Client: The target is an N-acetyltransferase domain-containing protein: MGMSVTISVATEQDAEQIFKLQYLCFQSEAALYGNYRIDPLVQSLDSVRQEVAADCVYVARLGEEVVGSVRGSVTDDGSASIGKLCVHPRLQGHGIGARLLRAAESALAGERGAKRFRLHTGHRSENNLRLYRRVGYETVGTSQGSDGVPMIVLEKAAEAYVATA

The starting binder is: RSLAEAIDRLFDFVEQGKIVELEVNYKGRTVEIEIRRKKGSDNFIVKIPGEKPREFTREELKRWLLNGAIEDEEQFFDLVDAIYRD

The two are predicted to dock like this:
Amino acid sequence: MGMSVTISVATEQDAEQIFKLQYLCFQSEAALYGNYRIDPLVQSLDSVRQEVAADCVYVARLGEEVVGSVRGSVTDDGSASIGKLCVHPRLQGHGIGARLLRAAESALAGERGAKRFRLHTGHRSENNLRLYRRVGYETVGTSQGSDGVPMIVLEKAAEAYVATA
Amino acid sequence: RSLAEAIDRLFDFVEQGKIVELEVNYKGRTVEIEIRRKKGSDNFIVKIPGEKPREFTREELKRWLLNGAIEDEEQFFDLVDAIYRD
């Protein structure tokens, strides 16, 4: 019997593990761009708790351990912003990121009314770009980034989550 | 090289149908705005957080960005470079 990864909605009790996982997972991004002040590395635990309480947050679990996380929220224009996707480095390459994205997209479209999803990644974040493009995202523009790292902006229409045509 | 030239290059990118997200000083606060081309027009639509989208002509928007809205020119040049980098 092998343990399997499950995807579920994050609860307040998950916030500390999400915080630690986020700090671990974004070290390689920081190194890639030479910038250790990127938002996922400077976000406080209190801020993570606030997002878990207010936003659409999903976790991947292996037993009791949080091994993946994603966050999303609906913005003023009816699109959803999805971000801070992370999967524990030892568990990457097993489809967990795509499963987290699907869960967040489904909830944002179905429960929060999102008509499209928008996310950001750096131009040298090759694994992220491959994942996003594989699951249907397309490049639509560029973002300055509040931490000084220019980002590619990608979008995906929520049509796949419409209950009926 | 110059801020005015960099703004023109950014506008050329937006006129191709792409969006740009940019930090500006707006009423004393740093906010992230989105600039896109208005469909069927040479004008731009600018989304400012908490407000309805606003329409600008190219000249109006350029004047606004040149008049102190861009706080960190180095980061702005990095954005423009990233847009045109392979």

Consultant: Every structure and binding outcome here is a computed prediction, with no measurement behind it.

Client: The first candidate is p.Arg85Ile, in the binder's third helix, where arginine has no steady target contact. Does predicted binding rise?

Consultant: No, it is predicted to fall. Ile85 packs against target His123, and binder Phe13 picks up target Thr142, so the contacts leave the decline unexplained.

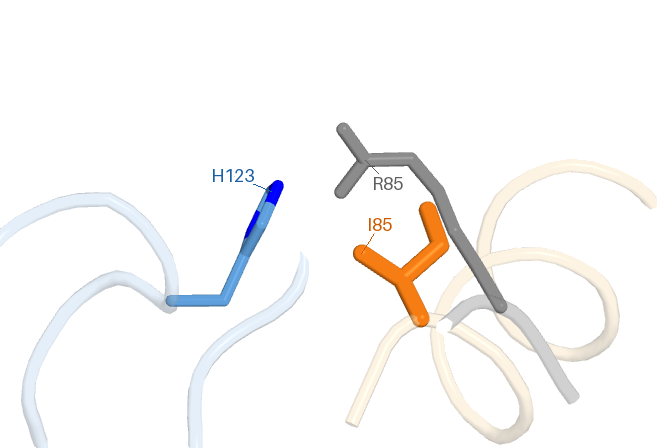
p.Arg85Ile near target His123, with the old side chain gray, the new one orange and target residues blue. Dashes in these pictures mark polar contacts in a single prediction; a bond that most other predictions lack is treated as absent in the text.

Client: Which way does modelled binding move if that arginine is shortened with p.Arg85Ala?

Consultant: Nowhere; the prediction stays about flat. Ala85 makes no lasting contact either, so the arginine seems dispensable. The starting design remains the best design so far.

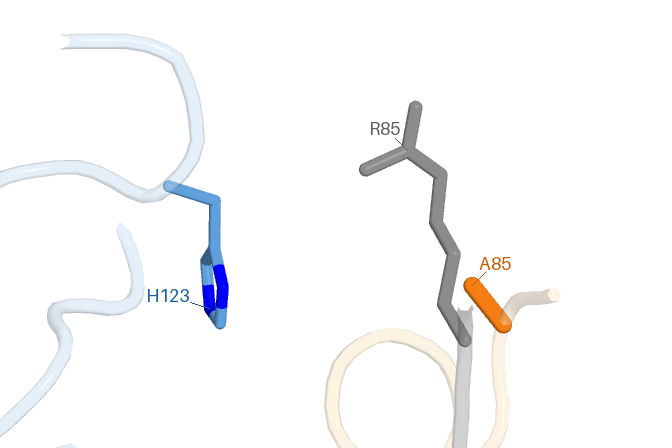
p.Arg85Ala near target His123.

Client: Binder Val20, in the first strand, only grazes target Thr142. Does p.Val20Thr retain, exceed or fall short of the starting design's predicted binding?

Consultant: It falls far short in the prediction, and no reliable bound arrangement emerges. Threonine is similar in shape but polar, so it may disturb the packing that supports this strand, though no contacts confirm that.

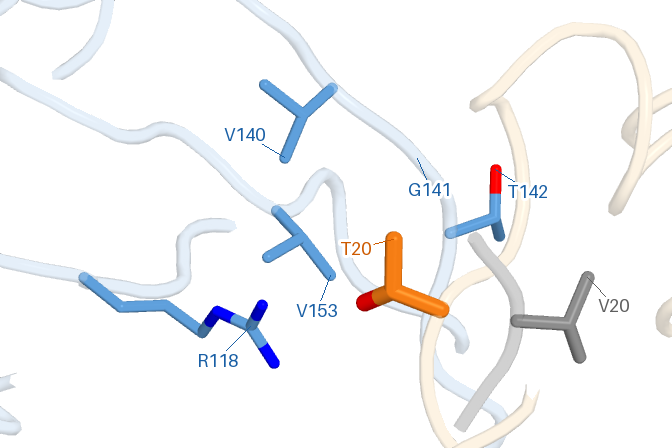
p.Val20Thr laid onto the earlier pose, beside target Arg118, Val140, Gly141, Thr142 and Val153.

Client: Back at binder Arg85, with no steady partner, does computed binding drop with p.Arg85Thr?

Consultant: Yes, a drop is predicted. Thr85 brushes target His123; binder Phe13 gains target Thr142, while binder Glu23 stops packing on target Gln144. Isoleucine and threonine both branch near the backbone, which may suit this helix less than arginine or alanine does.

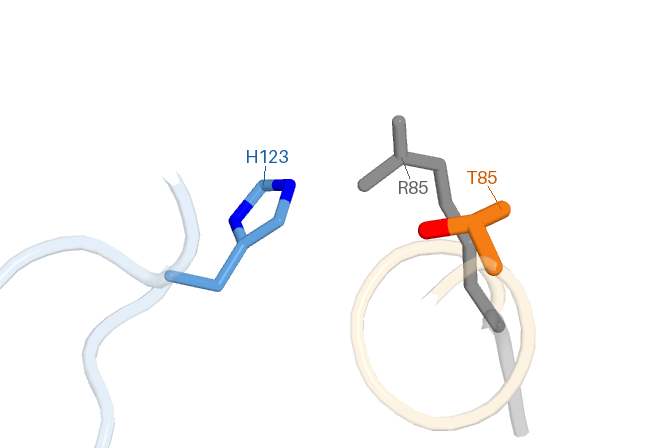
p.Arg85Thr near target His123.

Client: Binder Lys18, in a loop, lightly touches target Thr139 and Val140. Would p.Lys18Phe be predicted to raise or lower binding?

Consultant: It is expected to raise it. Phe18 packs on target Val140 and Gly141. A flat, nonpolar ring probably covers the valine and the exposed backbone at glycine better than a flexible, charged lysine. This becomes the best design so far.

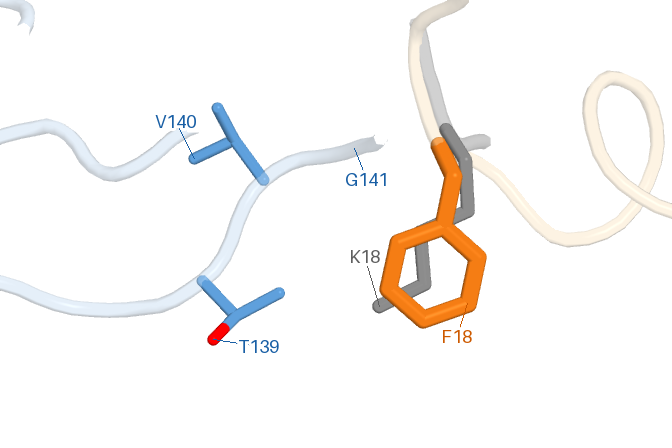
p.Lys18Phe with target Thr139, Val140 and Gly141.

Client: Binder Glu21, in the first strand, forms a salt bridge with target Arg118, hydrogen bonds and packs with His120 and Ser143, and pairs its backbone with Thr142 and Gln144. Does adding p.Glu21Gln increase modelled binding?

Consultant: No, predicted binding falls sharply. Gln21 still touches target Thr142, Ser143 and Gln144, but loses Arg118 and His120. The binder shifts, and its Ile19 separates from target Val140. Since glutamine is about glutamate's size, the missing charge is the likely cause.

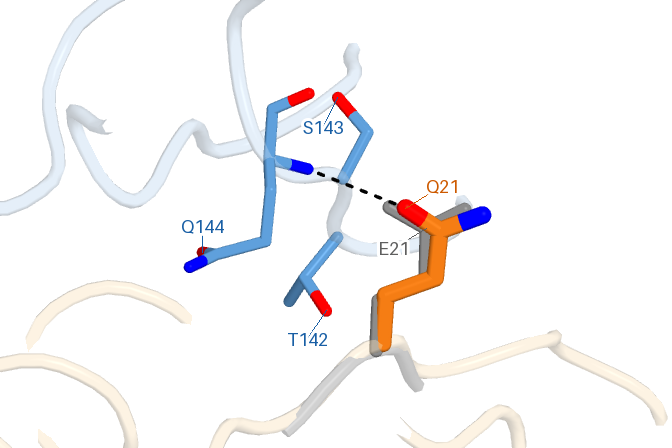
p.Glu21Gln with target Thr142, Ser143 and Gln144, the old binder laid onto the new pose.

Client: Where is binding expected to go when p.Glu21Tyr replaces that same salt-bridging glutamate?

Consultant: Steeply downward in the prediction, with no dependable placement of the binder. Tyrosine lacks the charge and may also be too bulky for this spot.

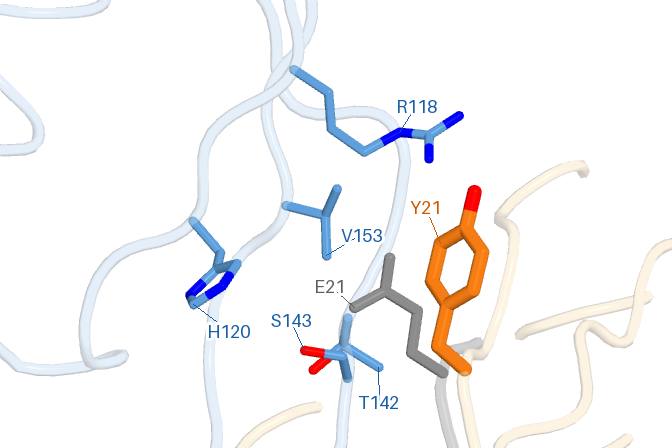
p.Glu21Tyr with target Arg118, His120, Thr142, Ser143 and Val153.

Client: Further along the strand, binder Glu23 hydrogen bonds through its backbone to target Gln144 and packs on Gln144 and Ser146. How does p.Glu23Thr compare with the best design so far?

Consultant: It retains about the same predicted binding. Thr23 keeps the backbone bond but loses the packing, while binder Gln75 gains target Gly148. The glutamate side chain apparently adds little, and the substitution is not kept.

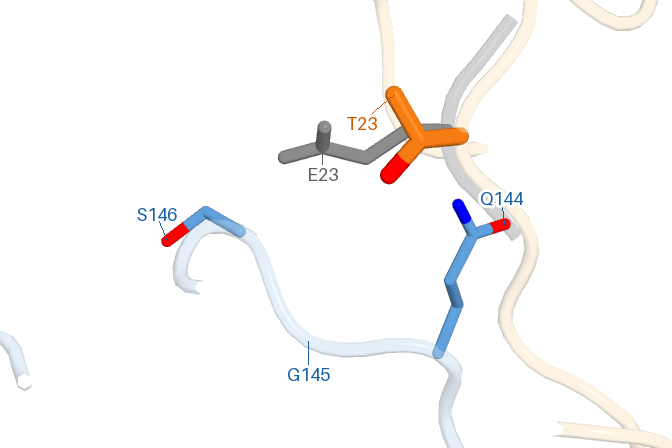
p.Glu23Thr with target Gln144, Gly145 and Ser146.

Client: Binder Leu79, in the third helix, rests on target Thr142, Ser143 and Gln144. Does computed binding drop with p.Leu79Trp?

Consultant: No, it is predicted to climb. Trp79 keeps that packing, reaches target Pro150, and hydrogen bonds to Thr142 and the backbone of Ser143. Its broad ring and polar NH plausibly suit this partly polar surface, despite small packing changes elsewhere. The best design so far now carries Phe18 and Trp79.

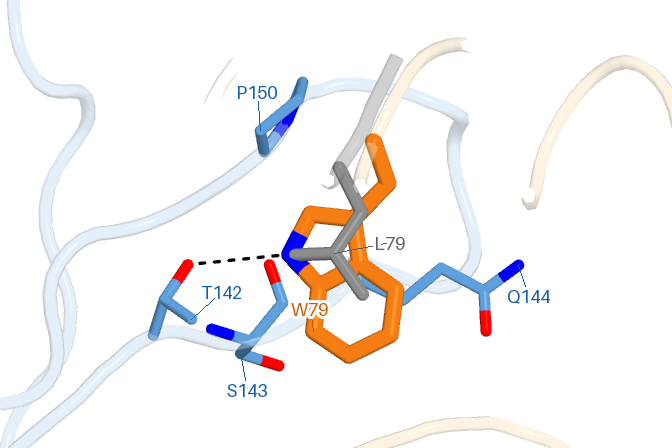
p.Leu79Trp with target Thr142, Ser143, Gln144 and Pro150.

Client: Binder Glu21 still engages target Arg118, His120 and Ser143. Would p.Glu21Val be expected to raise or lower predicted binding?

Consultant: Lower it greatly, the prediction says. Val21 preserves the backbone pairing and packs on target Ser143, but forms no salt bridge or side-chain hydrogen bonds. Strand pairing alone appears insufficient.

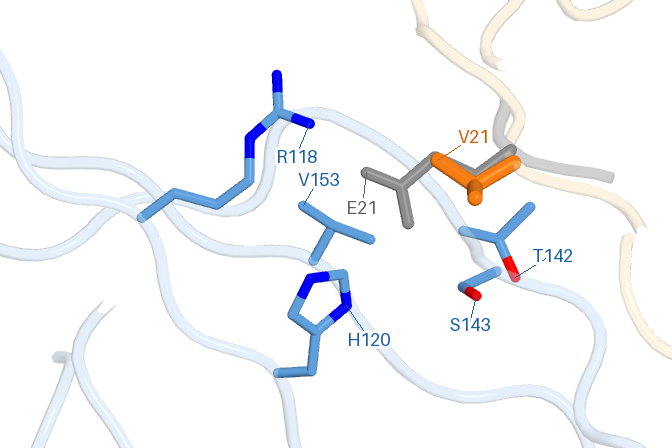
p.Glu21Val with target Arg118, His120, Thr142, Ser143 and Val153.

Client: And does modelled binding rise when p.Glu21Asp puts a shorter acid in that glutamate's place?

Consultant: No, a large fall is predicted. Asp21 keeps the backbone pairing and a hydrogen bond to target His120, and binder Glu32 now bonds to target Ser143, but the bridge to Arg118 is gone. The position seems to need glutamate's reach as well as its charge.

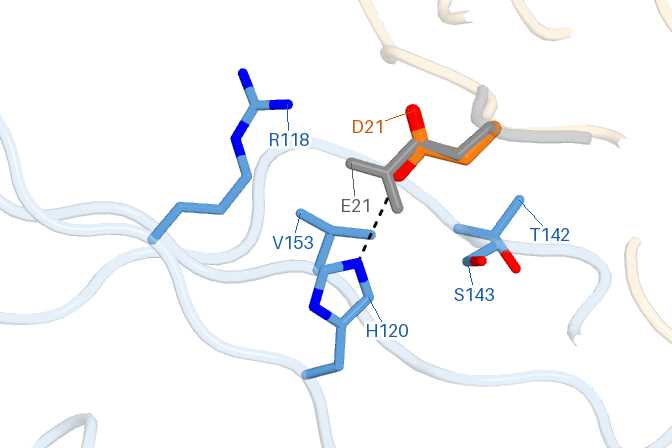
p.Glu21Asp with target Arg118, His120, Thr142, Ser143 and Val153.

Client: Binder Phe18 lies against target Val140 and Gly141. Which direction does predicted binding take with p.Phe18Leu?

Consultant: Downward, as modelled. Leu18 holds target Val140 but misses Gly141. Being nonpolar is probably not enough, since the ring covers more of the strand. Phe18 stays.

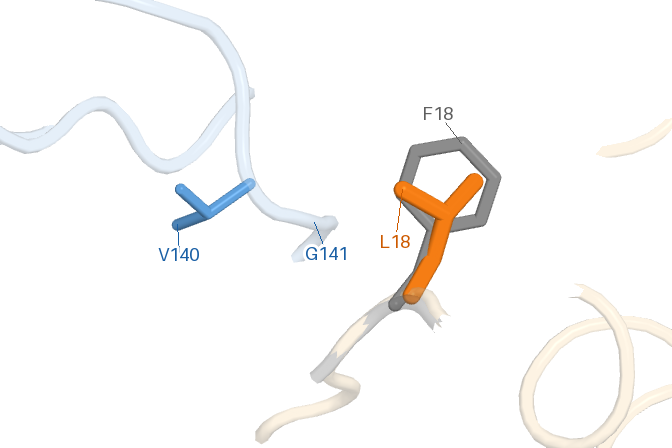
p.Phe18Leu with target Val140 and Gly141.

Client: Binder Glu34, in the second strand, also forms a salt bridge with target Arg118. How does p.Glu34Gln measure up to the best design so far?

Consultant: Its predicted binding falls short. Gln34 only skims target Arg118, and binder Glu21 loses its own bridge and its packing on target His120. The two glutamates may hold the arginine in place together.

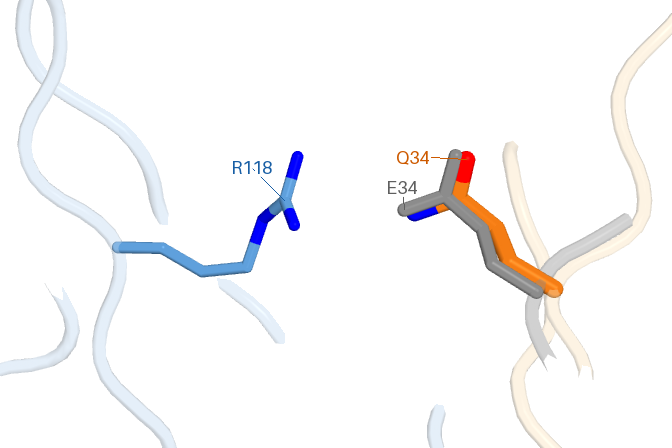
p.Glu34Gln with target Arg118.

Client: Binder Gly50 sits in a loop, just brushing target Asp76. Is binding expected to drop with p.Gly50His?

Consultant: No, it holds steady in the prediction. His50 is just as marginal a neighbor to target Asp76, so the added side chain seems to offer nothing, and glycine stays.

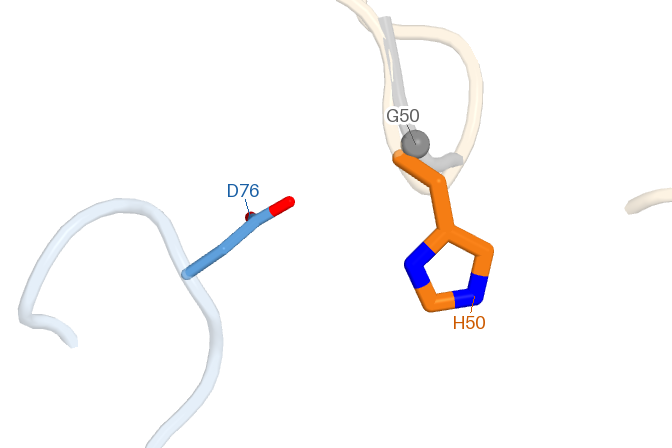
p.Gly50His near target Asp76.

Client: Binder Ile19, in the first strand, pairs its backbone with target Val140 and Thr142 and packs on Val140. Would p.Ile19Thr be expected to strengthen or weaken binding?

Consultant: It is predicted to weaken it, and by a lot. The backbone bonds survive, but both Thr19 and binder Phe18 lose their packing on target Val140. A smaller, polar side chain probably breaks up this hydrophobic cluster.

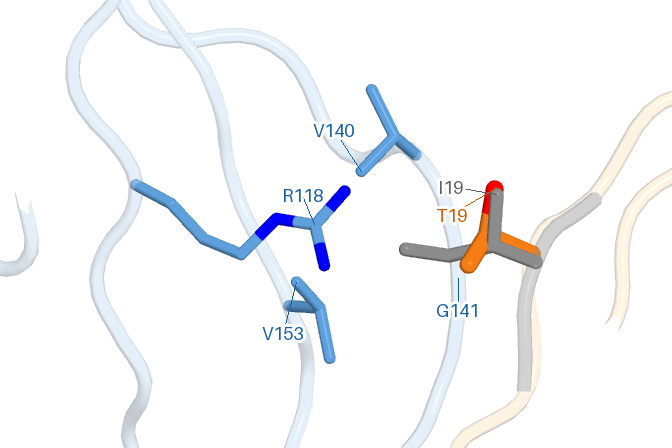
p.Ile19Thr with target Arg118, Val140, Gly141 and Val153.

Client: Binder Glu23 has its backbone bond to target Gln144 and packs on Ser146. Does predicted binding rise with p.Glu23Arg?

Consultant: No, it is computed to stay flat. Arg23 makes the same contacts with the opposite charge, suggesting that charge matters little here. The substitution is not carried forward.

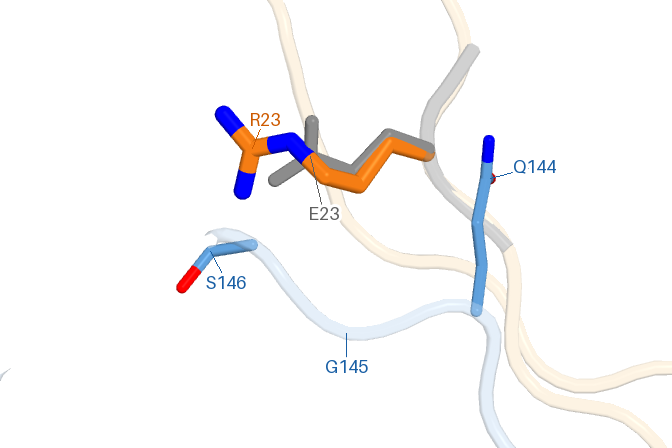
p.Glu23Arg with target Gln144, Gly145 and Ser146.

Client: Returning to binder Gly50, on the fringe of target Asp76, which way does p.Gly50Gln move computed binding?

Consultant: Neither way, in the prediction. Gln50 finds no steady partner, which fits a loop lying outside the working interface. Glycine stays again.

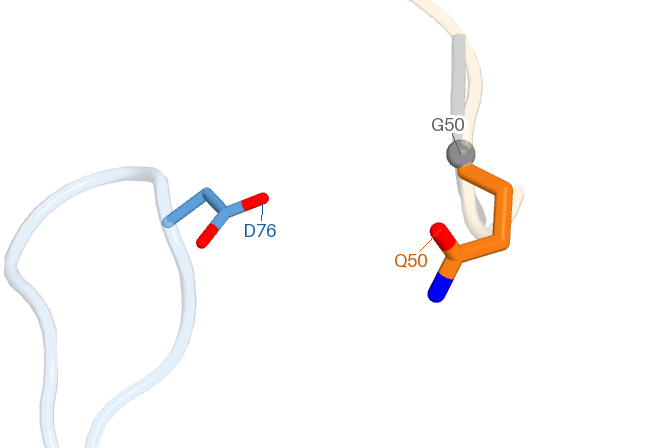
p.Gly50Gln near target Asp76.

Client: With p.Glu23Pro replacing the binder residue that touches target Gln144 and Ser146, is modelled binding retained, exceeded or reduced?

Consultant: Retained, by the prediction. Pro23 packs on target Gln144 but has no backbone NH to donate, and the hydrogen bond disappears. Binder Leu22 and Gln75 also lose their contacts with that glutamine. This end of the pairing seems forgiving, though there is no gain to keep.

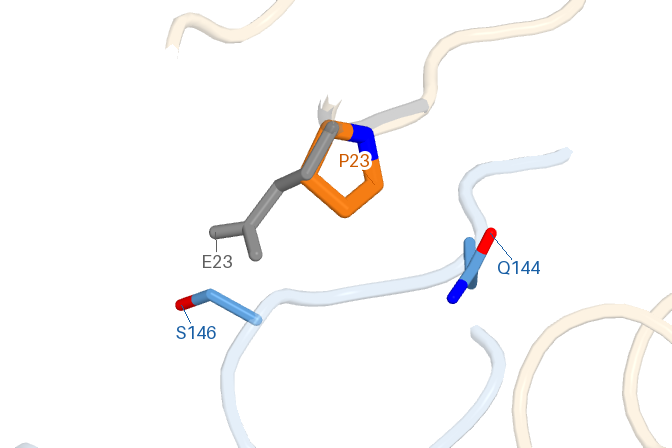
p.Glu23Pro with target Gln144 and Ser146.

Client: Which design comes out best overall?

Consultant: The one carrying p.Lys18Phe/p.Leu79Trp, with a confidently modelled interface and better predicted binding than the start: RSLAEAIDRLFDFVEQGFIVELEVNYKGRTVEIEIRRKKGSDNFIVKIPGEKPREFTREELKRWLLNGAIEDEEQFFDWVDAIYRD

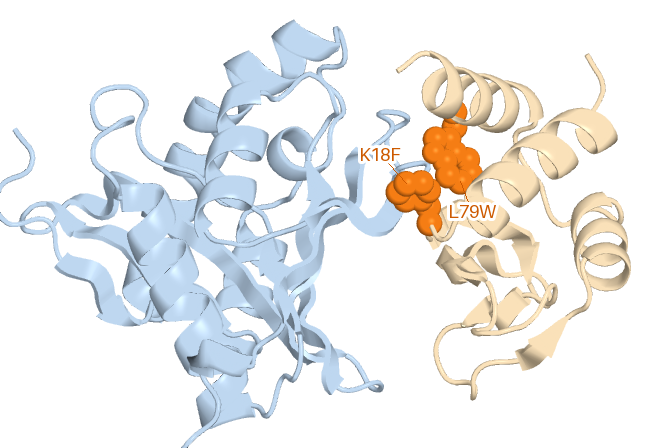
The final complex, target pale blue and binder pale orange, with the side chains changed by p.Lys18Phe/p.Leu79Trp as orange spheres.

Client: What does this target want from a binder?

Consultant: The predictions favor a binder strand that pairs with the target's backbone from Val140 to Gln144, backed by well-matched side chains. Binder position 21 needs glutamate, long and charged enough to engage target Arg118 alongside His120 and Ser143, with binder Glu34 supporting it. Target Val140 and Gly141 prefer nonpolar cover from binder Phe18 and Ile19. At binder position 79, tryptophan supplies both hydrogen bonds and packing across target Thr142 to Gln144 and Pro150.

On the binder, the predictions argue against neutralizing either glutamate, shortening Glu21, shrinking Phe18, putting polar threonine at 19 or 20, or placing isoleucine or threonine at 85. Positions 23 and 50 tolerate the substitutions tried, without any predicted benefit.